Mutating an antibody Fv against the FDX-ACB domain of phenylalanine-tRNA ligase

The starting design was an antibody Fv that sat with its CDR-H3 loop against a helix and a strand of its target, the FDX-ACB domain of the phenylalanine-tRNA ligase beta subunit from Chlamydia trachomatis serovar D. All structures and binding effects described here were computed, and experiments might show something different.

Target sequence: PIYPASSRDITITIDRDLPADLVRRELLSFESKWLESVHIVSVYQGRDSASQSKNVSLRMVFRDHERTLSGQEIEEEYERLTALLDKKLANIGQGNS

Starting design: VH: EVQLVQSGAEVKKPGSSVKVSCKASGYTFTTFAMHWVRQAPGQGLEWIGEIIPSKGTTKYNQKFKDRATLTVDKSTSTAYMELSSLRSEDTAVYYCARSYLVVIGRGLDVWGQGTLVTVSS VL: DIQMTQSPSSVSASVGDRVTITCKASQSIEDYLAWYQQKPGKSPKLLIYKAGYLASGVPSRFSDSGSGTDFTLTISSLQPEDFATYFCQQEYDTPWTFGGGTKVEIK

Folding the sequences together gives this model.
Amino acid sequence: PIYPASSRDITITIDRDLPADLVRRELLSFESKWLESVHIVSVYQGRDSASQSKNVSLRMVFRDHERTLSGQEIEEEYERLTALLDKKLANIGQGNS
Amino acid sequence: EVQLVQSGAEVKKPGSSVKVSCKASGYTFTTFAMHWVRQAPGQGLEWIGEIIPSKGTTKYNQKFKDRATLTVDKSTSTAYMELSSLRSEDTAVYYCARSYLVVIGRGLDVWGQGTLVTVSS
Amino acid sequence: DIQMTQSPSSVSASVGDRVTITCKASQSIEDYLAWYQQKPGKSPKLLIYKAGYLASGVPSRFSDSGSGTDFTLTISSLQPEDFATYFCQQEYDTPWTFGGGTKVEIK
Repeated sequence: PIYPASSRDITITIDRDLPADLVRRELLSFESKWLESVHIVSVYQGRDSASQSKNVSLRMVFRDHERTLSGQEIEEEYERLTALLDKKLANIGQGNS
Repeated sequence: EVQLVQSGAEVKKPGSSVKVSCKASGYTFTTFAMHWVRQAPGQGLEWIGEIIPSKGTTKYNQKFKDRATLTVDKSTSTAYMELSSLRSEDTAVYYCARSYLVVIGRGLDVWGQGTLVTVSS
Repeated sequence: DIQMTQSPSSVSASVGDRVTITCKASQSIEDYLAWYQQKPGKSPKLLIYKAGYLASGVPSRFSDSGSGTDFTLTISSLQPEDFATYFCQQEYDTPWTFGGGTKVEIK
């Protein structure tokens, strides 16, 4: 039987000229036993037309094929991936990539 | 333990400037953004701005853009907020607080103890 | 700027009471709302971020609900340590803005 998935959303600020799909691909590139899929939910650019950034919201779907994941397991993996993504994307914006 | 420790209270005259420090410990200083927020007596909280320590890049609340300057000293893991042209309505407790660098919606998870700045003639 | 309107400005309550605080944004902020607790003479402490996750060490009697523009913080059974001022904050767009606060007092 298929065990249930759970989702968590994450929002990242990136340069307006970077494609939103970059965030999704970077998130999926991290090793994770439970992250099954990532979907772009929205892209928001602030009210100031001079803004150089946009906010990309993504939905992370977690599932294990052998059991139902606990809320704590999902939260721990979500926190780990959040920190990795934050560090990775902050470095891209600094020209180090 | 993650800590943000701020400089002591200041009493200032109108027209002068104040510079408040915020020393970070217990984490790698450049892996989080630093924010400044103030609270006037009996009032709510007001966001002043943000600095990204690794680059020194800043964002300011437009209200403070011409008077506030945020800086960091990476070698001492210390953030600074300078507010010029002080007026009595600038009397407030000034806080530093940290967030993730580019991930939003996670709040300001660690705050300094606050620095009372009193502006009186 | 996104205005955050908090109500009530104060509430008198007894230990064990259920307390509800509301926060309204002037435009949709999706679910990017945080709640802070502040005790007299202390700095704010993060309670809840985005869609109801409790910050580390925050008791389960605290919860929130809502999305878009209307949000509610609930303390299901008020404890002596919960008498404090509570602030909501939007993290959707800069400048980050806070509600005016709600003081929870001993009846």

Residues were numbered sequentially along each chain. Heavy-chain V102 and I104 made backbone hydrogen bonds with target T13 and T11, while heavy-chain Y100, V103 and R106 met the helix carrying target E79, T82 and D86. Alongside them, light-chain Y32, Y49, Y53 and Y92 reached target T11, E75, R8 and Y44, respectively. Each trial was made from, and compared with, the best variant so far, called the working design.

1. The first trial combined heavy-chain R106->E in CDR-H3 with light-chain D93->G in CDR-L3. The arginine had formed a salt bridge with target E79 and a hydrogen bond with T82, while the aspartate had only grazed target Y44 and R47. Predicted affinity was higher, and both mutations entered the working design. Heavy-chain E106 lay against target Y78 and hydrogen-bonded to it, light-chain G93 had no lasting contact, and light-chain Y32 gained a hydrogen bond to target Y44. The new interactions may have outweighed the lost salt bridge, although neither mutation was tested alone.

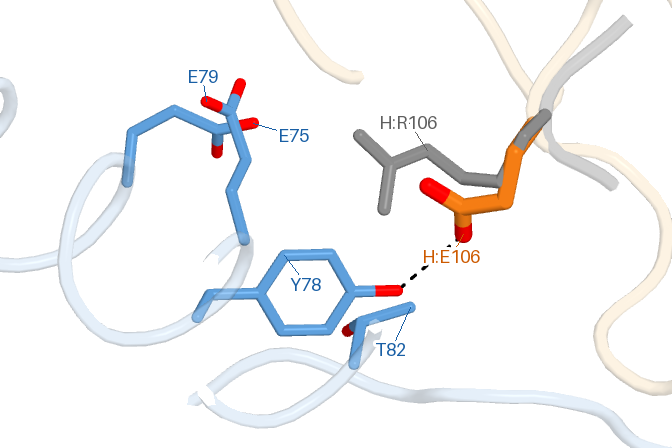
Heavy-chain R106->E is shown with target E75, Y78, E79 and T82, with the old side chain gray, the new one orange and target residues blue. These views use one predicted model apiece and draw its polar contacts as dashes; the description keeps to bonds found in a majority of the models.

2. Heavy-chain K55->Y in CDR-H2 was paired with heavy-chain Y100->P in CDR-H3. The lysine had brushed target G93, and the tyrosine had rested on target T82, A83 and D86. The pair gave much lower predicted affinity and was dropped. The variant could not be placed reliably, so its contacts were unknown. Proline lacks a broad aromatic face and restricts the backbone, which could have distorted CDR-H3, but the other mutation may also have contributed.

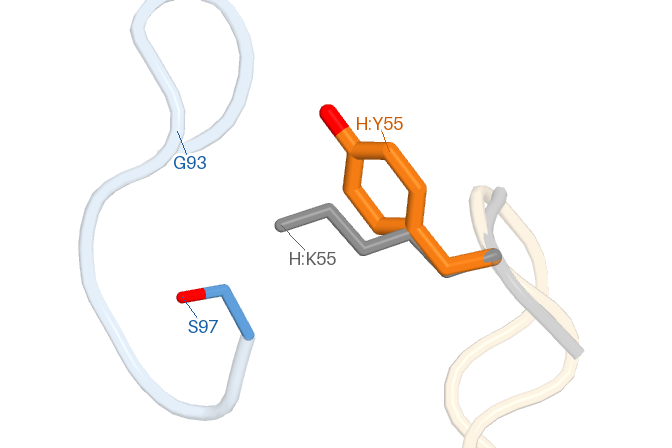
Heavy-chain K55->Y is overlaid on the earlier design's pose, with target G93 and S97.

3. Next came heavy-chain K59->A in CDR-H2 and light-chain Y53->K in CDR-L2. The lysine had made no consistent target contact, whereas the tyrosine had leaned on target R8. Predicted affinity was far lower, leaving the working design unchanged. No dependable binding arrangement emerged. One possible cause was the exchange of an aromatic ring for a positive charge beside an arginine, though the two mutations could not be judged separately.

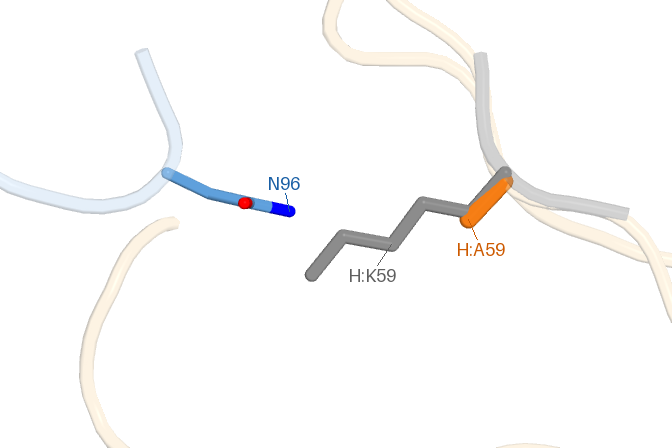
Heavy-chain K59->A appears with target N96, superimposed on the earlier design's pose.

4. This trial introduced light-chain S56->D in CDR-L2 and light-chain Y92->R in CDR-L3. The serine's backbone had hydrogen-bonded to target E79, and the tyrosine had lain against target R47 while bonding to it through its own backbone. The variant was set aside with much lower predicted affinity. Its position on the target was uncertain. Each mutation put a charge near a former partner of the same sign, so repulsion at either site was plausible.

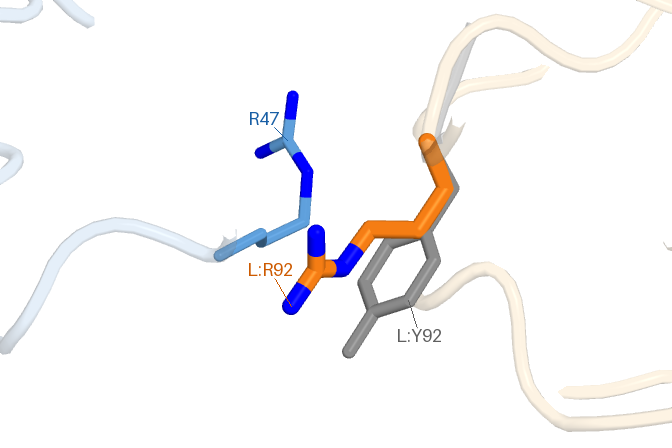
Light-chain Y92->R is laid onto the earlier design's pose beside target R47.

5. Neighbors in CDR-H3 were changed together, as heavy-chain L101->W and V102->H. Both backbones had hydrogen-bonded to target D86. The leucine had also touched target A90, while the valine had nestled among target I12, L89, A90 and Q94 and paired with the backbone of T13. Predicted affinity came out far lower, and neither mutation was kept. The complex could not be modelled with confidence. The larger rings may have fitted poorly where the loop had approached both helix and strand.

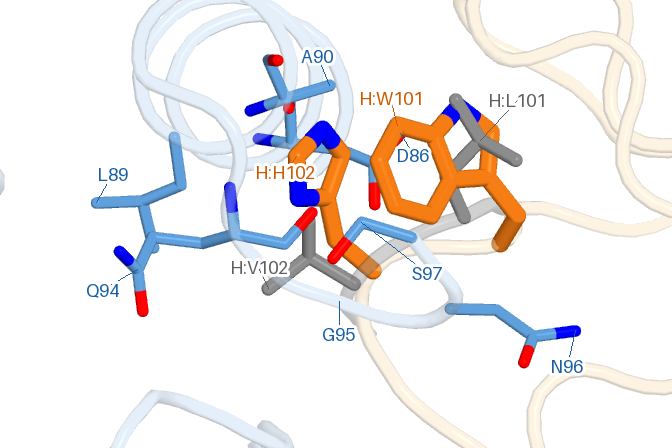
Heavy-chain L101->W and V102->H are overlaid on the earlier design's pose, with target D86, L89, A90 and Q94 among the residues drawn.

6. Heavy-chain I52->D altered a CDR-H2 residue that had no persistent contact with the target. The result was a much lower predicted affinity, so isoleucine stayed. Aspartate made no lasting contact either, but the Fv shifted, heavy-chain V102 lost touch with target I12, and light-chain Y32 lost its hydrogen bond to target Y44. The isoleucine may therefore have supported the binding loops from behind, a job poorly suited to a charged side chain.

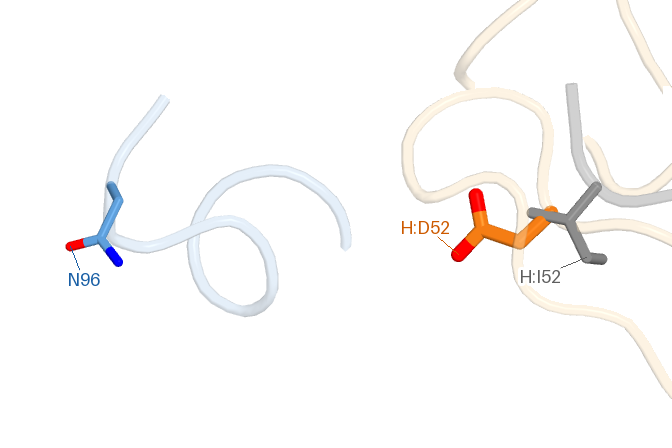
Heavy-chain I52->D is shown with target N96.

7. Light-chain E30->Y in CDR-L1 accompanied light-chain K50->Q in CDR-L2. The glutamate had only skimmed target Y44, and the lysine had hydrogen-bonded to target T11. With predicted affinity far lower, the working design stood. No trustworthy placement was found for the variant. Loss of the lysine's bond or the added bulk of tyrosine could have been responsible.

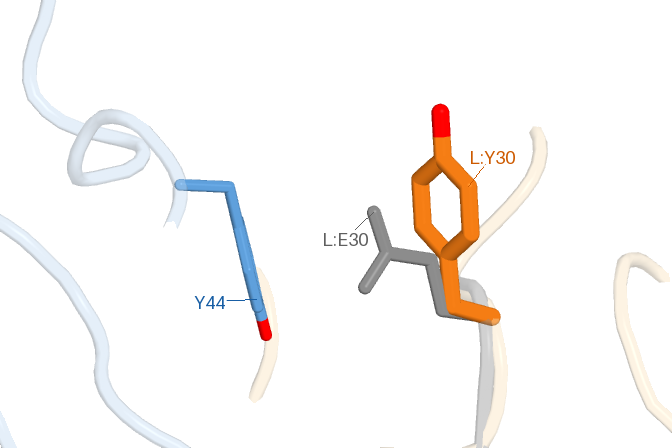
Light-chain E30->Y from the paired mutations is laid onto the earlier design's pose, with target Y44.

8. Light-chain E30->Y was then made alone, replacing the same glutamate at the edge of target Y44. Again predicted affinity was much lower, and the mutation was discarded. This change was thus sufficient for a large loss, leaving the effect of light-chain K50->Q unresolved. The variant had no reliable pose, and the glutamate's faint contact did not explain the result.

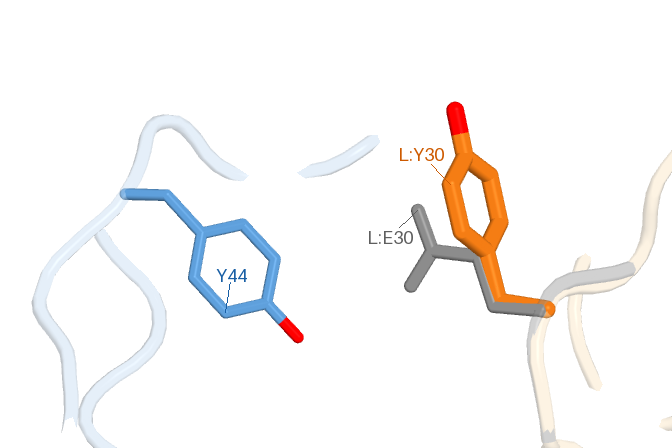
The single mutation light-chain E30->Y is superimposed on the earlier design's pose, with target Y44.

9. Heavy-chain V102->H was combined with light-chain Y32->F in CDR-L1. The valine had sat among target I12, L89, A90 and Q94, with backbone bonds to T13 and D86, and the tyrosine had hydrogen-bonded to target Y44. This variant had far lower predicted affinity and was not retained. The Fv moved, and neither new residue held a steady contact. Histidine may have been too large and polar for the valine's site, consistent with trial 5, but removal of the tyrosine hydroxyl could also have mattered.

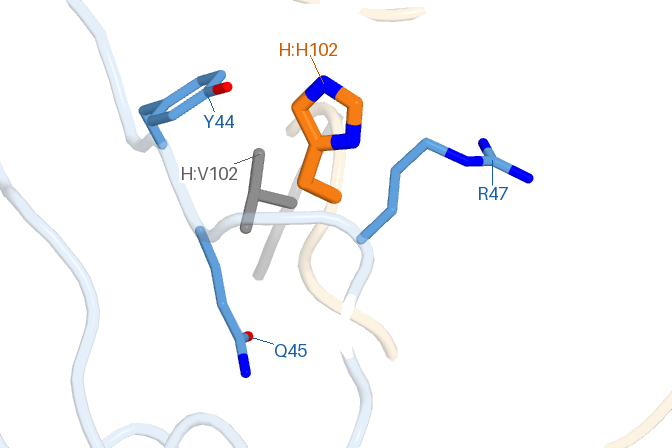
Heavy-chain V102->H is shown with target Y44, Q45 and R47, with the old binder laid onto the new pose.

10. Light-chain Y49->V replaced a framework tyrosine that had hydrogen-bonded to target E75 and pressed against Y78. Predicted affinity was much lower, and the tyrosine remained in the working design. Valine made no sustained contact, the pose changed, and the bond between light-chain Y32 and target Y44 disappeared. The short side chain probably could supply neither the ring's reach nor its hydrogen bond to the helix.

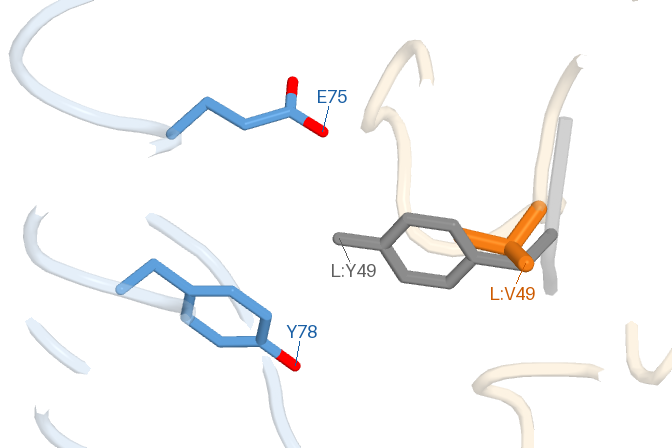
Light-chain Y49->V is drawn with target E75 and Y78.

11. Light-chain A55->K changed a CDR-L2 alanine that had scarcely reached target E79. The variant showed higher predicted affinity and became the working design. The lysine lay along target E79 and formed a salt bridge with it. Elsewhere, heavy-chain T28 gained a hydrogen bond to target K87, heavy-chain S54 met target Q94, and light-chain Y53 bonded to the backbone of target D9. A long, positive side chain likely suited this acidic part of the helix, which had lost its arginine partner in trial 1.

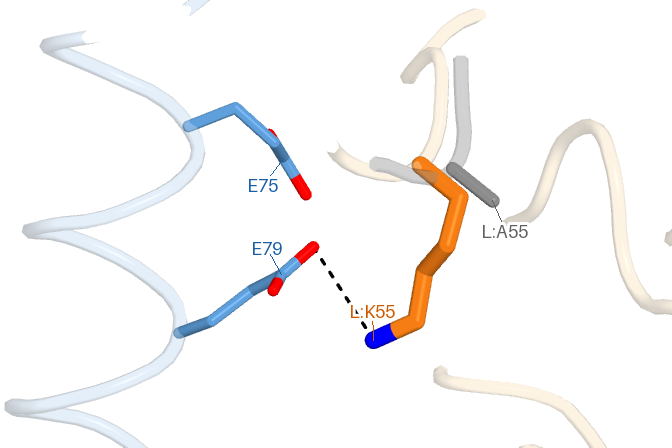
Light-chain A55->K is shown with target E75 and E79.

12. Heavy-chain A33->I in CDR-H1 was made together with heavy-chain Y100->F. The alanine had lacked a regular target contact, and the tyrosine had covered target T82, A83 and D86. Predicted affinity was higher, so both were carried forward. Phenylalanine covered the same residues, suggesting that the hydroxyl was dispensable, and isoleucine made no steady contact. Light-chain Y53 gained contact with target Y78, while heavy-chain S54 lost its contact with target Q94. Isoleucine may have improved packing within the antibody, but the contacts did not clearly explain the gain or assign it to either mutation.

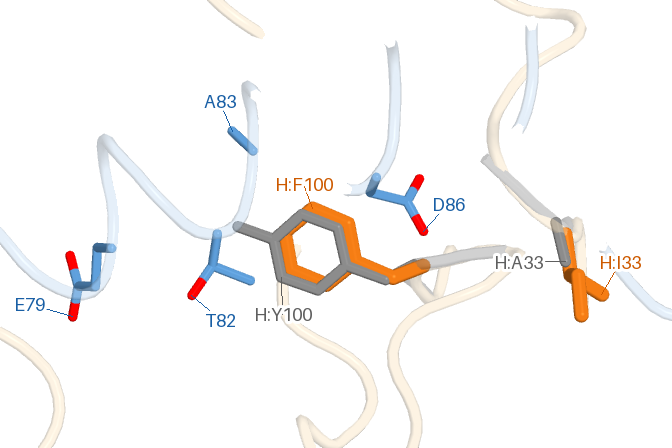
Heavy-chain Y100->F and A33->I appear with target E79, T82, A83 and D86.

13. Heavy-chain F100->R was paired with light-chain Y53->G. The phenylalanine had rested on target T82, A83 and D86, while the tyrosine had touched target R8 and Y78 and bonded to the backbone of D9. Far lower predicted affinity ruled the pair out. Arginine hydrogen-bonded to target T82 and formed a salt bridge with D86, but glycine held no contact. Heavy-chain V102 gained contact with target D86, and light-chain Y49 bonded to target R8. However, heavy-chain T28, T31 and L101 lost their interactions with target K87, A90 and D86, respectively. The new polar bonds apparently could not make up for these losses and the removal of both rings.

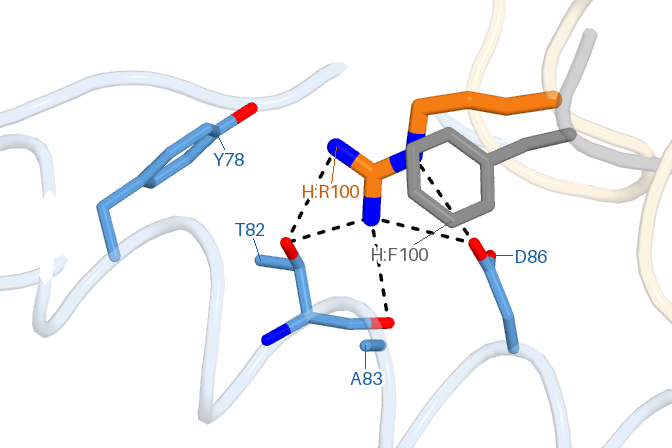
Heavy-chain F100->R is drawn with target Y78, T82, A83 and D86.

14. Light-chain Y49->N and K50->V changed adjacent residues. The tyrosine had lain against target E75 and Y78, hydrogen-bonding to the former, and the lysine had bonded to the backbone of target D9. Predicted affinity proved much lower, and the working design was unchanged. Neither replacement engaged the target steadily, and light-chain Y53 lost contact with target Y78. As in trial 10, shorter side chains probably left a gap, although each mutation's share was unknown.

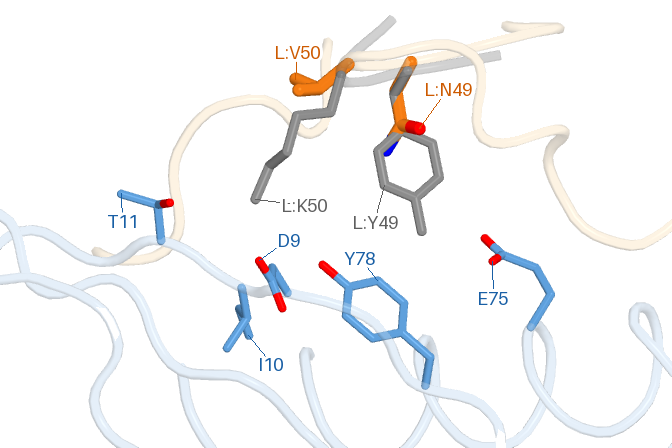
Light-chain Y49->N and K50->V are shown with target D9, I10, T11, E75 and Y78.

15. Heavy-chain K55->E and K59->L replaced lysines in CDR-H2. The first had lightly touched target N96, and the second had no stable target partner. The pair was rejected for its far lower predicted affinity. No convincing complex was obtained, and the sparse earlier contacts offered no explanation. A change in the loop's charge or shape remained a possibility.

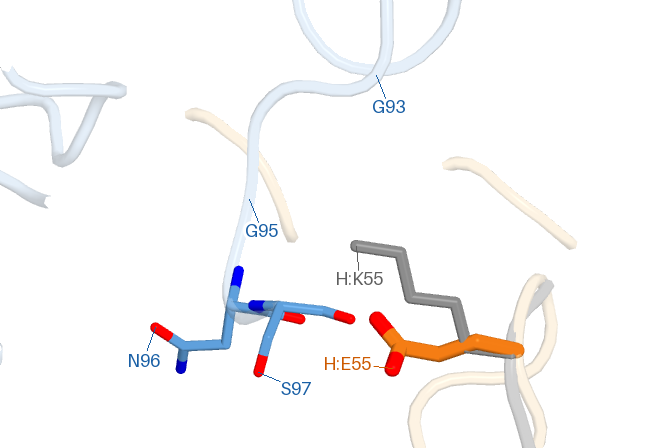
Heavy-chain K55->E is overlaid on the earlier design's pose, with target G93, G95, N96 and S97.

The best design of the series was the one from trial 12, carrying heavy-chain A33->I, Y100->F and R106->E with light-chain A55->K and D93->G. Its predicted affinity was much higher than that of the starting design, and its interface was modelled with confidence.

Final design: VH: EVQLVQSGAEVKKPGSSVKVSCKASGYTFTTFIMHWVRQAPGQGLEWIGEIIPSKGTTKYNQKFKDRATLTVDKSTSTAYMELSSLRSEDTAVYYCARSFLVVIGEGLDVWGQGTLVTVSS VL: DIQMTQSPSSVSASVGDRVTITCKASQSIEDYLAWYQQKPGKSPKLLIYKAGYLKSGVPSRFSDSGSGTDFTLTISSLQPEDFATYFCQQEYGTPWTFGGGTKVEIK

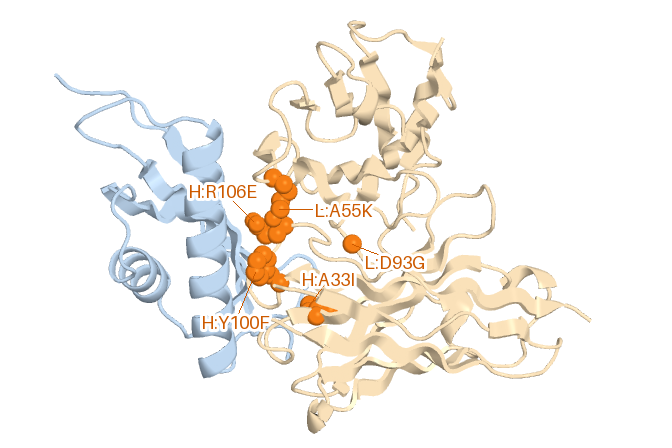
The whole final complex is shown with the target pale blue, the binder pale orange and the side chains that differ from the start as orange spheres.

The predictions favored a largely hydrophobic CDR-H3 at the center of the interface. Heavy-chain F100 laid an aromatic ring on the target helix, and the compact heavy-chain V102 and V103 met the nonpolar surface around target I12. The loop's backbone bonded to target T11, T13 and D86, while heavy-chain E106 offered a polar partner to target Y78.

In the light chain, the predictions favored tyrosine at position 49 against target E75 and Y78, and lysine at position 55 beside target E79, each supported by a single mutation. Evidence for keeping light-chain K50, Y53 and Y92, which met target D9, R8 and R47, came only from paired mutations. Those paired trials also argued against proline at heavy-chain position 100, bulky rings at heavy-chain positions 101 and 102, positive charges facing the target's arginines, and removal of the CDR-H2 lysines. Finally, the predictions favored preserving the hydrophobic heavy-chain I52 and the acidic light-chain E30, even though they made little or no direct contact with the target.